The target was a nucleotidyltransferase family protein from Acinetobacter, and the binder a 67-residue minibinder with three helices.

Target sequence: MDHTRQLKQLIYSCPELMLRLQYLRDIHTHAYLSAGVIRNLVWSILHHQSYGFDQIEIDVIFYDLNDQQGLKEQRLTELLKQKFPNNEWDVVNQAYVHLWYKTDDGCSISQYQSLFDALSVWVETATAIAVRLLENDDIEIIAPFGLNDLFELKLRWNKRLVSYPVFLARIQAKQFLTRWEKLLVVDD

Starting binder: MRRFEMAGLSPEEQERAFEEWLEEFAREFRREHGGLDLLLERPIGRLRRRFRRYREVPTPDLFALIR

Predicted structure:
């Protein structure tokens, strides 16, 4: 199954997500909606649940080597809060995450070289996804692990950065298995 | 940077331990990256929200909960 086409169709059919993608395009940010909002939409649909956008947290990522001071990150957060005040916006320039991120051992990480590189070390593979709307209305998808785990309802630990105990604690904290009973934790 | 630990602590002790840990995080950042204080503002906000929202599920890596 070509899950790329399937994901785009689900996104086009979600007015709340499209409004936010259109706004990000309109302000010319080259920023992506990422991670939880996309995963939650897909898993809710596959479980025949509604997915409401009221009061949810939405992750936005971009990659800009010229924004070391964090000014674009701050300005984009302010614009999104003004336009969509019922969301909690978490905007991160992935180019400088290494300045503040610490592993559970207290160690620093190296600078990511791209959004693909940043997504390649996220805790679980199904969440490692970012999307944006292009000028021609096509959807650009960044998904280092593809979309199979997302659409096949697999919770797979990504061992590249985050430890397995933290992965398990995250599953509990996010209540993944309670919210979506068809999910399978994959051991490999 | 030391690992944040809150297992076995009362809610008051957890809040105190979290704020002390957060102050240490900010001090280490400023020592290493003076002049970039704006970059602290958002991670600190995310860590506070995660601590308040998920404090009953202890984890040594609060940053992983925000991804």
């Amino acid at each position: 199954m070509d899950h790329t086409r399937q994901l785009k169709q689900l996104i086009y059919s979600c007015p709340e997500l499209m409004l936010r993608l259109q706004y990000l395009r309109d302000i010319h940010t080259h920023a992506y909606l990422s991670a939880g909002v996309i995963r939650n939409l897909v898993w809710s649909i596959l479980h025949h649940q509604s997915y409401g956008f009221d009061q949810i947290e939405i992750d936005v990522i971009f990659y800009d080597l010229n924004d070391q001071q964090g000014l674009k990150e701050q300005r984009l957060t302010e614009l999104l809060k003004q336009k969509f005040p019922n969301n909690e916006w978490d905007v991160v320039n992935q180019a400088y995450v290494h300045l503040w991120y610490k592993t559970d051992d207290g160690c620093s990480i190296s600078q990511y070289q791209s959004l693909f590189d940043a997504l390649s070390v996220w805790v679980e593979t199904a969440t490692a996804i970012a999307v944006r709307l292009l000028e021609n209305d096509d959807i650009e998808i960044i998904a280092p692990f593809g979309l199979n785990d997302l659409f096949e309802l697999k919770l797979r630990w990504n061992k590249r950065l985050v430890s397995y105990p933290v992965f398990l604690a995250r599953i509990q904290a996010k209540q993944f298995l309670t919210r979506w009973e068809k999910l399978l934790v994959v051991d490999d | 940077m030391r690992r944040f630990e809150m297992a076995g602590l009362s809610p008051e002790e957890q809040e105190r331990a979290f704020e002390e840990w957060l102050e240490e995080f900010a001090r280490e950042f400023r020592r290493e990256h003076g002049g970039l204080d704006l970059l602290l503002e958002r991670p600190i906000g995310r860590l506070r929200r995660r601590f308040r929202r998920y404090r009953e599920v202890p984890t040594p890596d609060l940053f992983a909960l925000i991804r």

The site on the target combined a hydrophobic patch at Leu99, Trp100 and Tyr101 with an acidic surface formed by Glu57, Glu73, Glu88 and Asp90. It extended to Trp122 and to a helix bearing Val166, Arg170, Ala173 and Lys174.

All structures and effects on binding described here were computed, with none measured in a laboratory. Each variant was made by editing the working design, the best binder up to that point, and was compared with it.

## Variant 1: positions 38, 42 and 46

The binder received arginine in place of Leu38, valine in place of Arg42 and leucine in place of Arg46. Leu38 had rested on the target's Gly70, Leu71 and Gln74, and both arginines had formed salt bridges with its Asp90. The variant was predicted to engage the target far less strongly than the working design did. No reliable bound structure emerged. Lost charge pairing was a plausible cause, though the edits could not be separated.

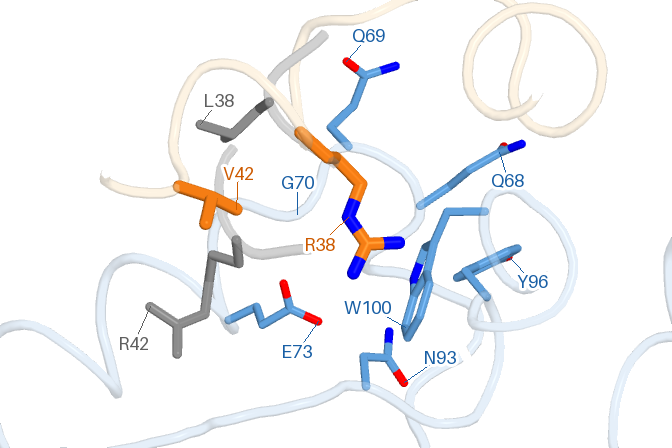
Binder edits Val42 and Arg38 overlaid on the earlier pose, with old side chains gray, new ones orange and target residues, including Gln69, Glu73 and Trp100, blue. Here and below, any dashes link polar atoms that lie close in one sampled model; the description keeps to bonds found in a majority of the models.

## Variant 2: positions 42, 60 and 67

This variant had isoleucine in place of Arg42 and aspartate in place of both Pro60 and Arg67. On the target, Arg42 had paired with Asp90, Pro60 had touched Asp104 and Val166, and Arg67 had reached Tyr101, Tyr112, Trp122 and Arg170. With these edits, the binder was expected to bind much worse. It could not be placed with confidence, perhaps because added negative charge suited an acidic site poorly.

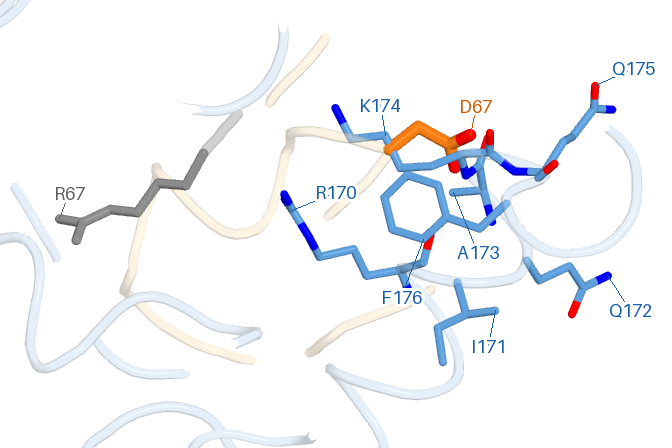
Aspartate in place of Arg67, overlaid on the earlier pose near target Arg170 and Lys174.

## Variant 3: position 60

Leucine went in place of Pro60, which had lain against the target's Asp104 and Val166. By prediction, this edit would roughly match the working design, and it was not kept. Leu60 found no lasting contact, suggesting that the proline's packing had contributed little.

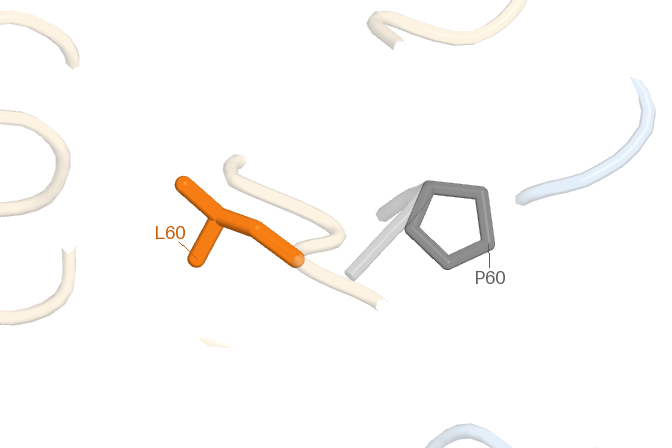
Leucine in place of Pro60, with the old binder overlaid on the new pose and no target residue close enough to draw.

## Variant 4: position 25

The first helix took tyrosine in place of Phe25, whose ring had leaned on the target's Trp100. The edit improved predicted binding and was carried forward. Tyr25 hydrogen-bonded to the backbone of that tryptophan, and binder Arg42 gained a salt bridge to target Glu73. The added hydroxyl probably anchored the helix more precisely than ring packing alone.

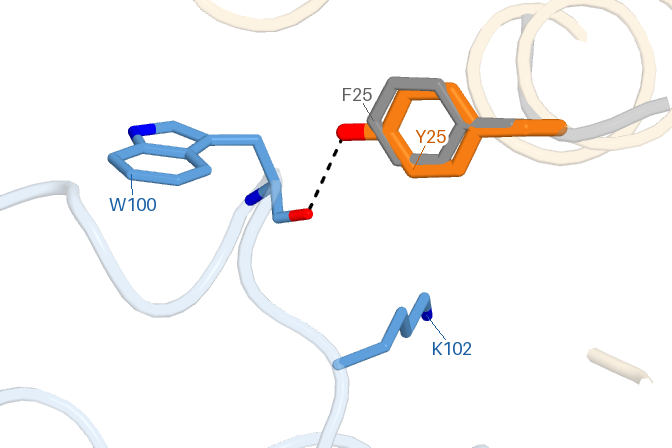
Tyrosine in place of Phe25, beside target Trp100 and Lys102.

## Variant 5: positions 39 and 42

The edits were valine in place of Leu39, which had covered target Leu99 and Trp100, and proline in place of Arg42, which had paired with target Glu73. The modelled interaction lost strength against the working design. Val39 made a backbone hydrogen bond with target Gln69, while Pro42 held no contact. Lost packing, the missing salt bridge or proline's strain on the helix could each have been responsible.

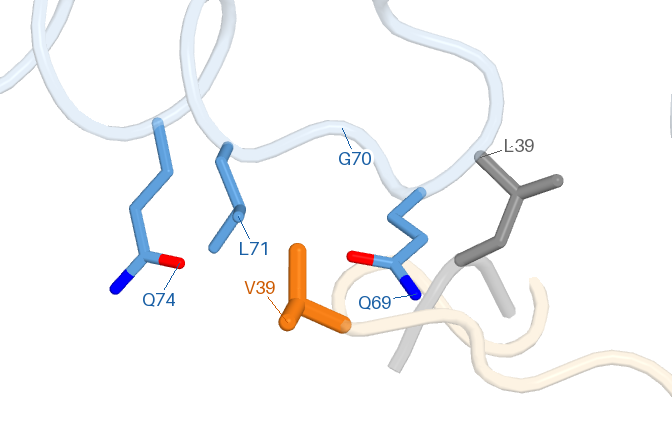
Valine in place of Leu39 near target Gln69, Leu71 and Gln74, with the old binder overlaid on the new pose.

## Variant 6: positions 25, 36 and 66

This variant carried isoleucine in place of Tyr25, serine in place of Leu36 and histidine in place of Ile66. Tyr25 and Ile66 had contacted the target's Trp100, and Leu36 its Gln68 and Gln69. The binder was predicted to engage far less strongly than the working design did. No dependable complex resulted, possibly because two supports around the tryptophan changed at once.

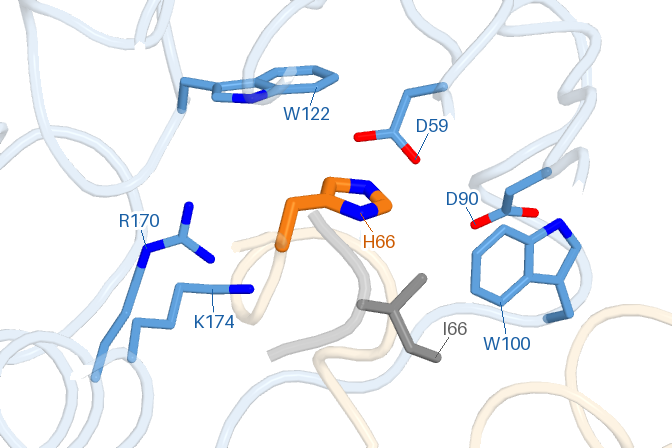
Histidine in place of Ile66, overlaid on the earlier pose near target Trp100, Trp122 and Arg170.

## Variant 7: position 49

Tyrosine went in place of Arg49, which had formed salt bridges with the target's Glu57 and Glu88. With this single edit, the binder was expected to bind much worse. Its position on the target became uncertain. A neutral ring could not replace those charge pairs, which likely made the arginine an anchor.

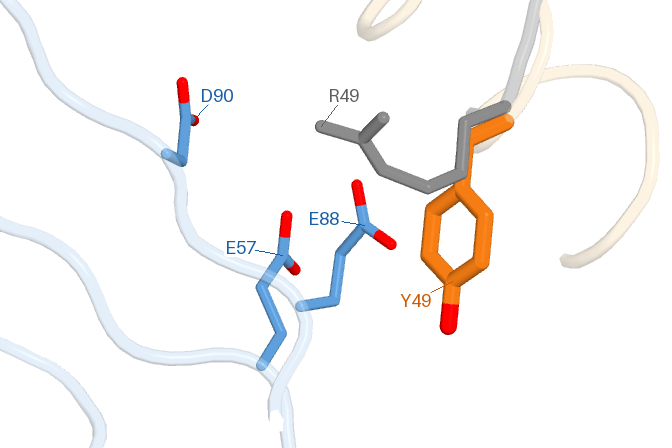
Tyrosine in place of Arg49, overlaid on the earlier pose near target Glu57, Glu88 and Asp90.

## Variant 8: position 61

The third helix took glycine in place of Asp61, which had touched target Asp104 and Val166 and hydrogen-bonded to the former's backbone. The variant was computed to be about level with the working design and was set aside. Gly61 only grazed those residues, while binder Tyr25 gained contact with target Lys102. Relief of repulsion between the aspartates may have offset the lost bond.

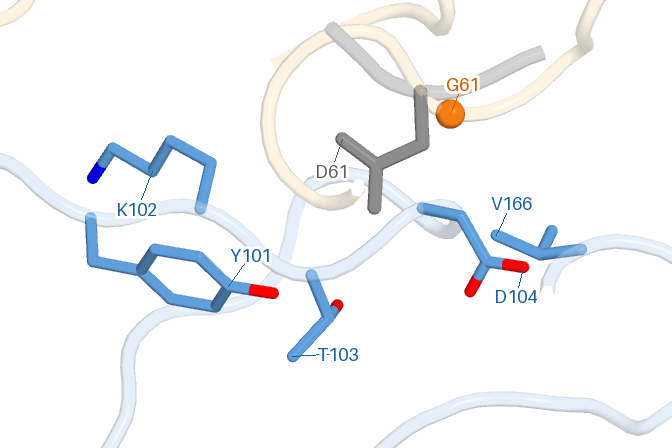
Glycine in place of Asp61, near target Asp104 and Val166.

## Variant 9: position 36

Isoleucine went in place of Leu36, a loop residue that had rested on the target's Gln68 and Gln69. The edit impaired predicted binding. Ile36 only brushed Gln69, and binder Leu38 and Leu39 lost their respective contacts with target Leu71 and Leu99. Branching closer to the backbone probably fitted this loop less well and shifted the adjoining helix.

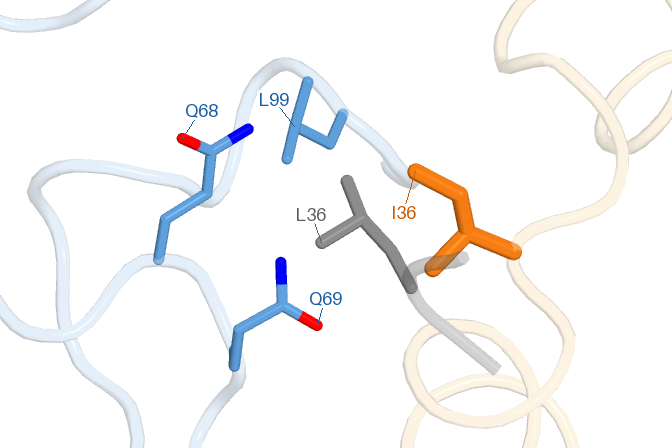
Isoleucine in place of Leu36, near target Gln68, Gln69 and Leu99.

## Variant 10: position 29

The first helix received isoleucine in place of Phe29, which had lain across target Leu99 and Trp100. The modelled interaction kept about the strength of the working design, and the edit was not adopted. Ile29 scarcely reached the patch, but new salt bridges may have compensated, joining binder Glu32 to target Lys102 and binder Arg49 and Arg50 to target Asp90.

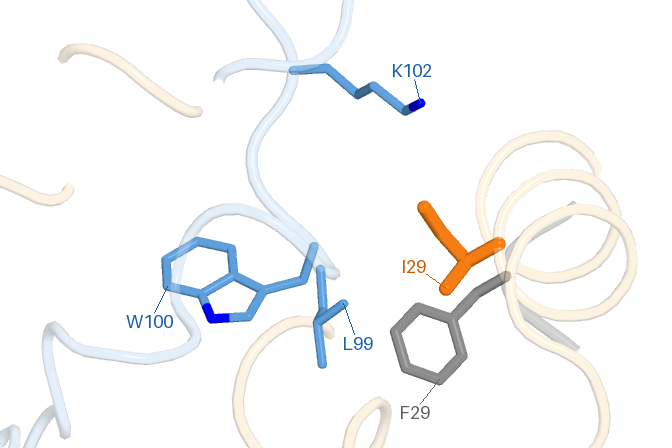
Isoleucine in place of Phe29, near target Leu99, Trp100 and Lys102.

## Variant 11: positions 52 and 60

This variant combined glutamate in place of Arg52 with leucine in place of Pro60. Neither old residue had a persistent target contact in the working design. The variant was predicted to engage the target more strongly, and both edits were carried forward. The new residues also lacked steady contacts, although salt bridges appeared from binder Glu32 to target Lys102 and from binder Arg50 to target Asp90. Both bridges had also appeared in variant 10 without a net gain, so the contacts did not clearly explain the result.

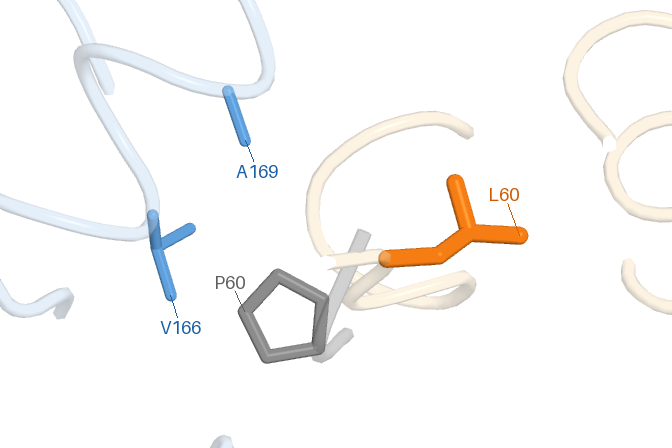
Leucine in place of Pro60, near target Val166 and Ala169.

## Variant 12: position 53

Phenylalanine went in place of Arg53, which had paired with the target's Glu57. With the ring there, the binder was expected to bind worse. Phe53 settled against target Ala173, and the backbones of binder Ala64 and Arg67 lost their hydrogen bonds to target Arg170. The new packing apparently did not repay the lost polar interactions.

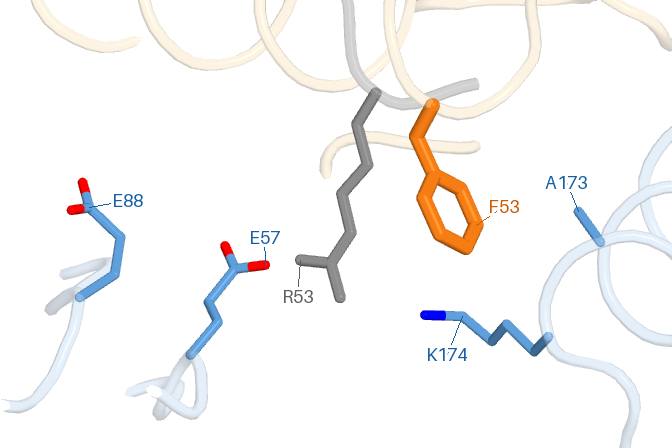
Phenylalanine in place of Arg53, near target Glu57, Glu88 and Ala173.

## Variant 13: positions 33, 42 and 50

The binder took tyrosine in place of both His33 and Arg42, and lysine in place of Arg50. On the target, His33 had hydrogen-bonded to the Leu99 backbone, Arg42 had paired with Glu73, and Arg50 with Glu57 and Asp90. By prediction, the working design would remain much the better binder. The variant had no trustworthy placement. As in earlier losses, Arg42 had been removed, but its share was not isolated.

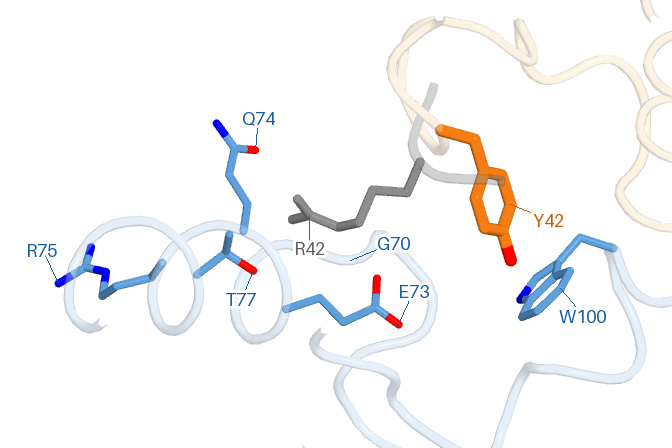
Tyrosine in place of Arg42, overlaid on the earlier pose near target Glu73, Gln74 and Thr77.

## Variant 14: position 43

The second helix took alanine in place of Pro43, which had sat against the target's Trp100. The edit improved predicted binding and joined the working design. Ala43 kept that contact, while binder Leu36, Leu38 and Arg42 gained contacts with target Gln68, Gly70 and Gln74, respectively. Alanine has the backbone amide hydrogen that proline lacks, so it probably allowed a more regular, better seated helix.

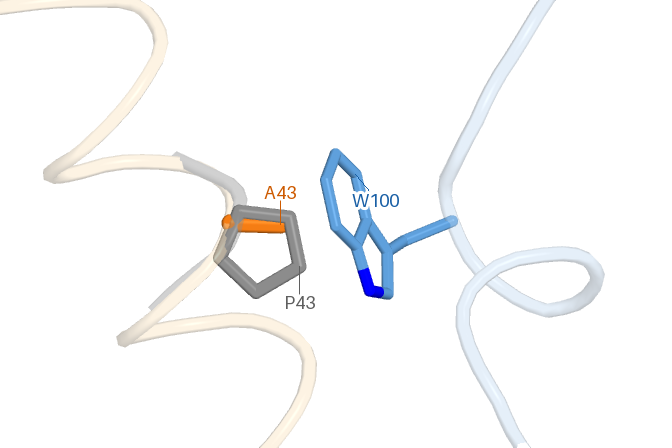
Alanine in place of Pro43, beside target Trp100.

## Variant 15: position 67

Methionine went in place of Arg67, the last residue, which had touched target Trp122 and hydrogen-bonded to target Tyr112 and Arg170. The modelled interaction stayed about as strong, so arginine was retained. Met67 kept the backbone bond to Arg170 and nestled among the target's Tyr101, Val121, Trp122 and Leu161. Hydrophobic packing seemingly balanced the lost bond to Tyr112.

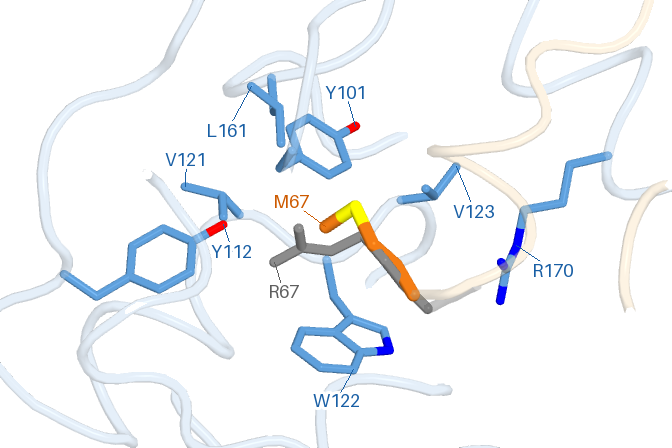
Methionine in place of Arg67, among target Tyr101, Tyr112, Trp122 and Leu161.

## Variant 16: position 64

The third helix received leucine in place of Ala64, whose backbone had hydrogen-bonded to the target's Arg170. The variant was predicted to engage less strongly than the working design did. Leu64 kept the bond and reached target Val166, but binder Tyr54 no longer packed against target Lys174. The extra bulk may have nudged the binder out of position.

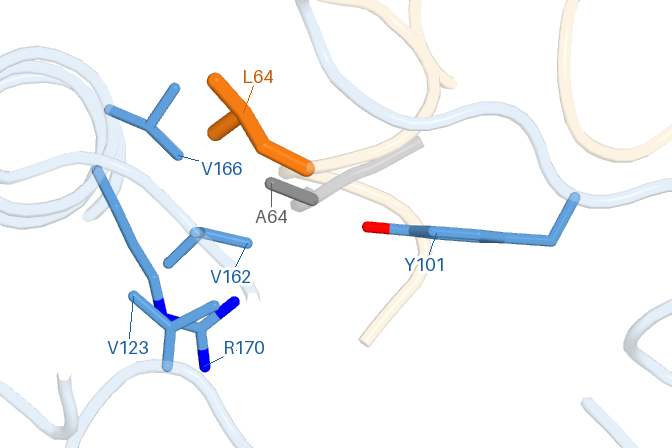
Leucine in place of Ala64, near target Tyr101, Val166 and Arg170.

## Variant 17: positions 63 and 64

The edits were leucine in place of Phe63, which had lain along target Trp100, Tyr101 and Lys102, and tryptophan in place of Ala64, a backbone partner of target Arg170. With both present, the binder was expected to bind worse. Leu63 held no contact, and Trp64 lost the backbone bond while meeting target Tyr101, Thr103, Asp104 and Val166. The missing ring at 63, crowding at 64, or both could have explained the decline.

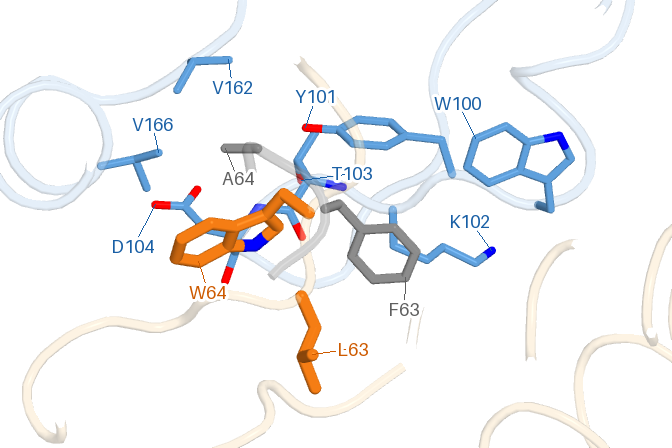
Tryptophan in place of Ala64 and leucine in place of Phe63, near target Trp100, Tyr101 and Val166.

## Variant 18: positions 4, 50 and 55

This variant had valine in place of Phe4, methionine in place of Arg50 and proline in place of Arg55. Only Arg50 had held the target steadily, through salt bridges to its Glu57 and Asp90. The modelled interaction gained strength over the working design, and all three edits were kept. Met50 only skimmed Glu57, and the loop residues Val4 and Pro55 had no lasting partners. Elsewhere, binder Met1 and Tyr25 met target Lys102, and binder Leu60 met target Asp104. The binder may have settled differently, but no single edit could be credited.

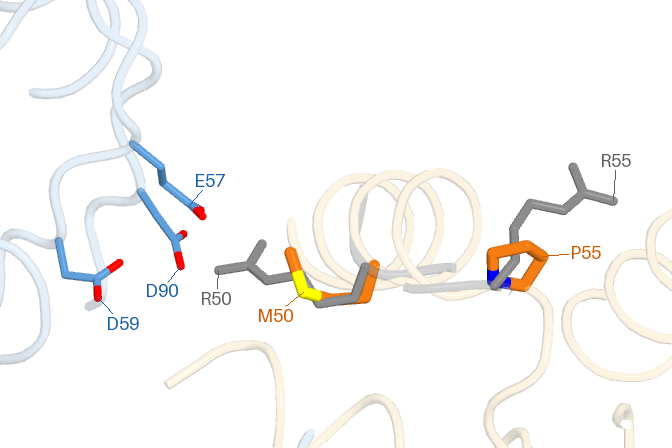
Methionine in place of Arg50 and proline in place of Arg55, with target Glu57, Asp59 and Asp90.

## The best design and what the predictions favored

Variant 18 was the best overall, with predicted binding far better than at the start. It carried Val4, Tyr25, Ala43, Met50, Glu52, Pro55 and Leu60.

Final binder: MRRVEMAGLSPEEQERAFEEWLEEYAREFRREHGGLDLLLERAIGRLRRMFERYPEVPTLDLFALIR

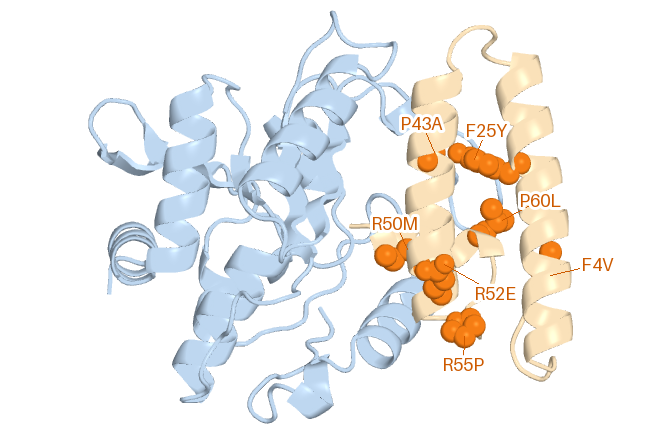
The final complex, with the target pale blue, the binder pale orange and side chains that differ from the start as orange spheres.

The predictions favored arginines at binder positions 42, 46, 49 and 53, facing the target's Glu57, Glu73, Glu88 and Asp90. Single edits supported Arg49 most strongly and Arg53 as well, whereas Arg42 and Arg46 were only changed alongside other residues. Not every salt bridge was needed, since the best design did without Arg50.

Around the target's Trp100, they favored a hydrogen-bonding tyrosine at binder position 25 and a helix-friendly alanine at 43. Binder Leu39, Phe63 and Ile66 supplied hydrophobic packing there, though none was tested alone. Leucine was preferred at 36, against target Gln68 and Gln69, and a small residue at 64, beside target Arg170. Binder positions 29, 60, 61 and 67 tolerated the single edits tried.

The changes to avoid, on these predictions, were aromatic rings in place of the binder's Arg49 or Arg53, isoleucine at 36, bulk at 64, and combinations that removed Arg42 or stripped packing from the target's Trp100.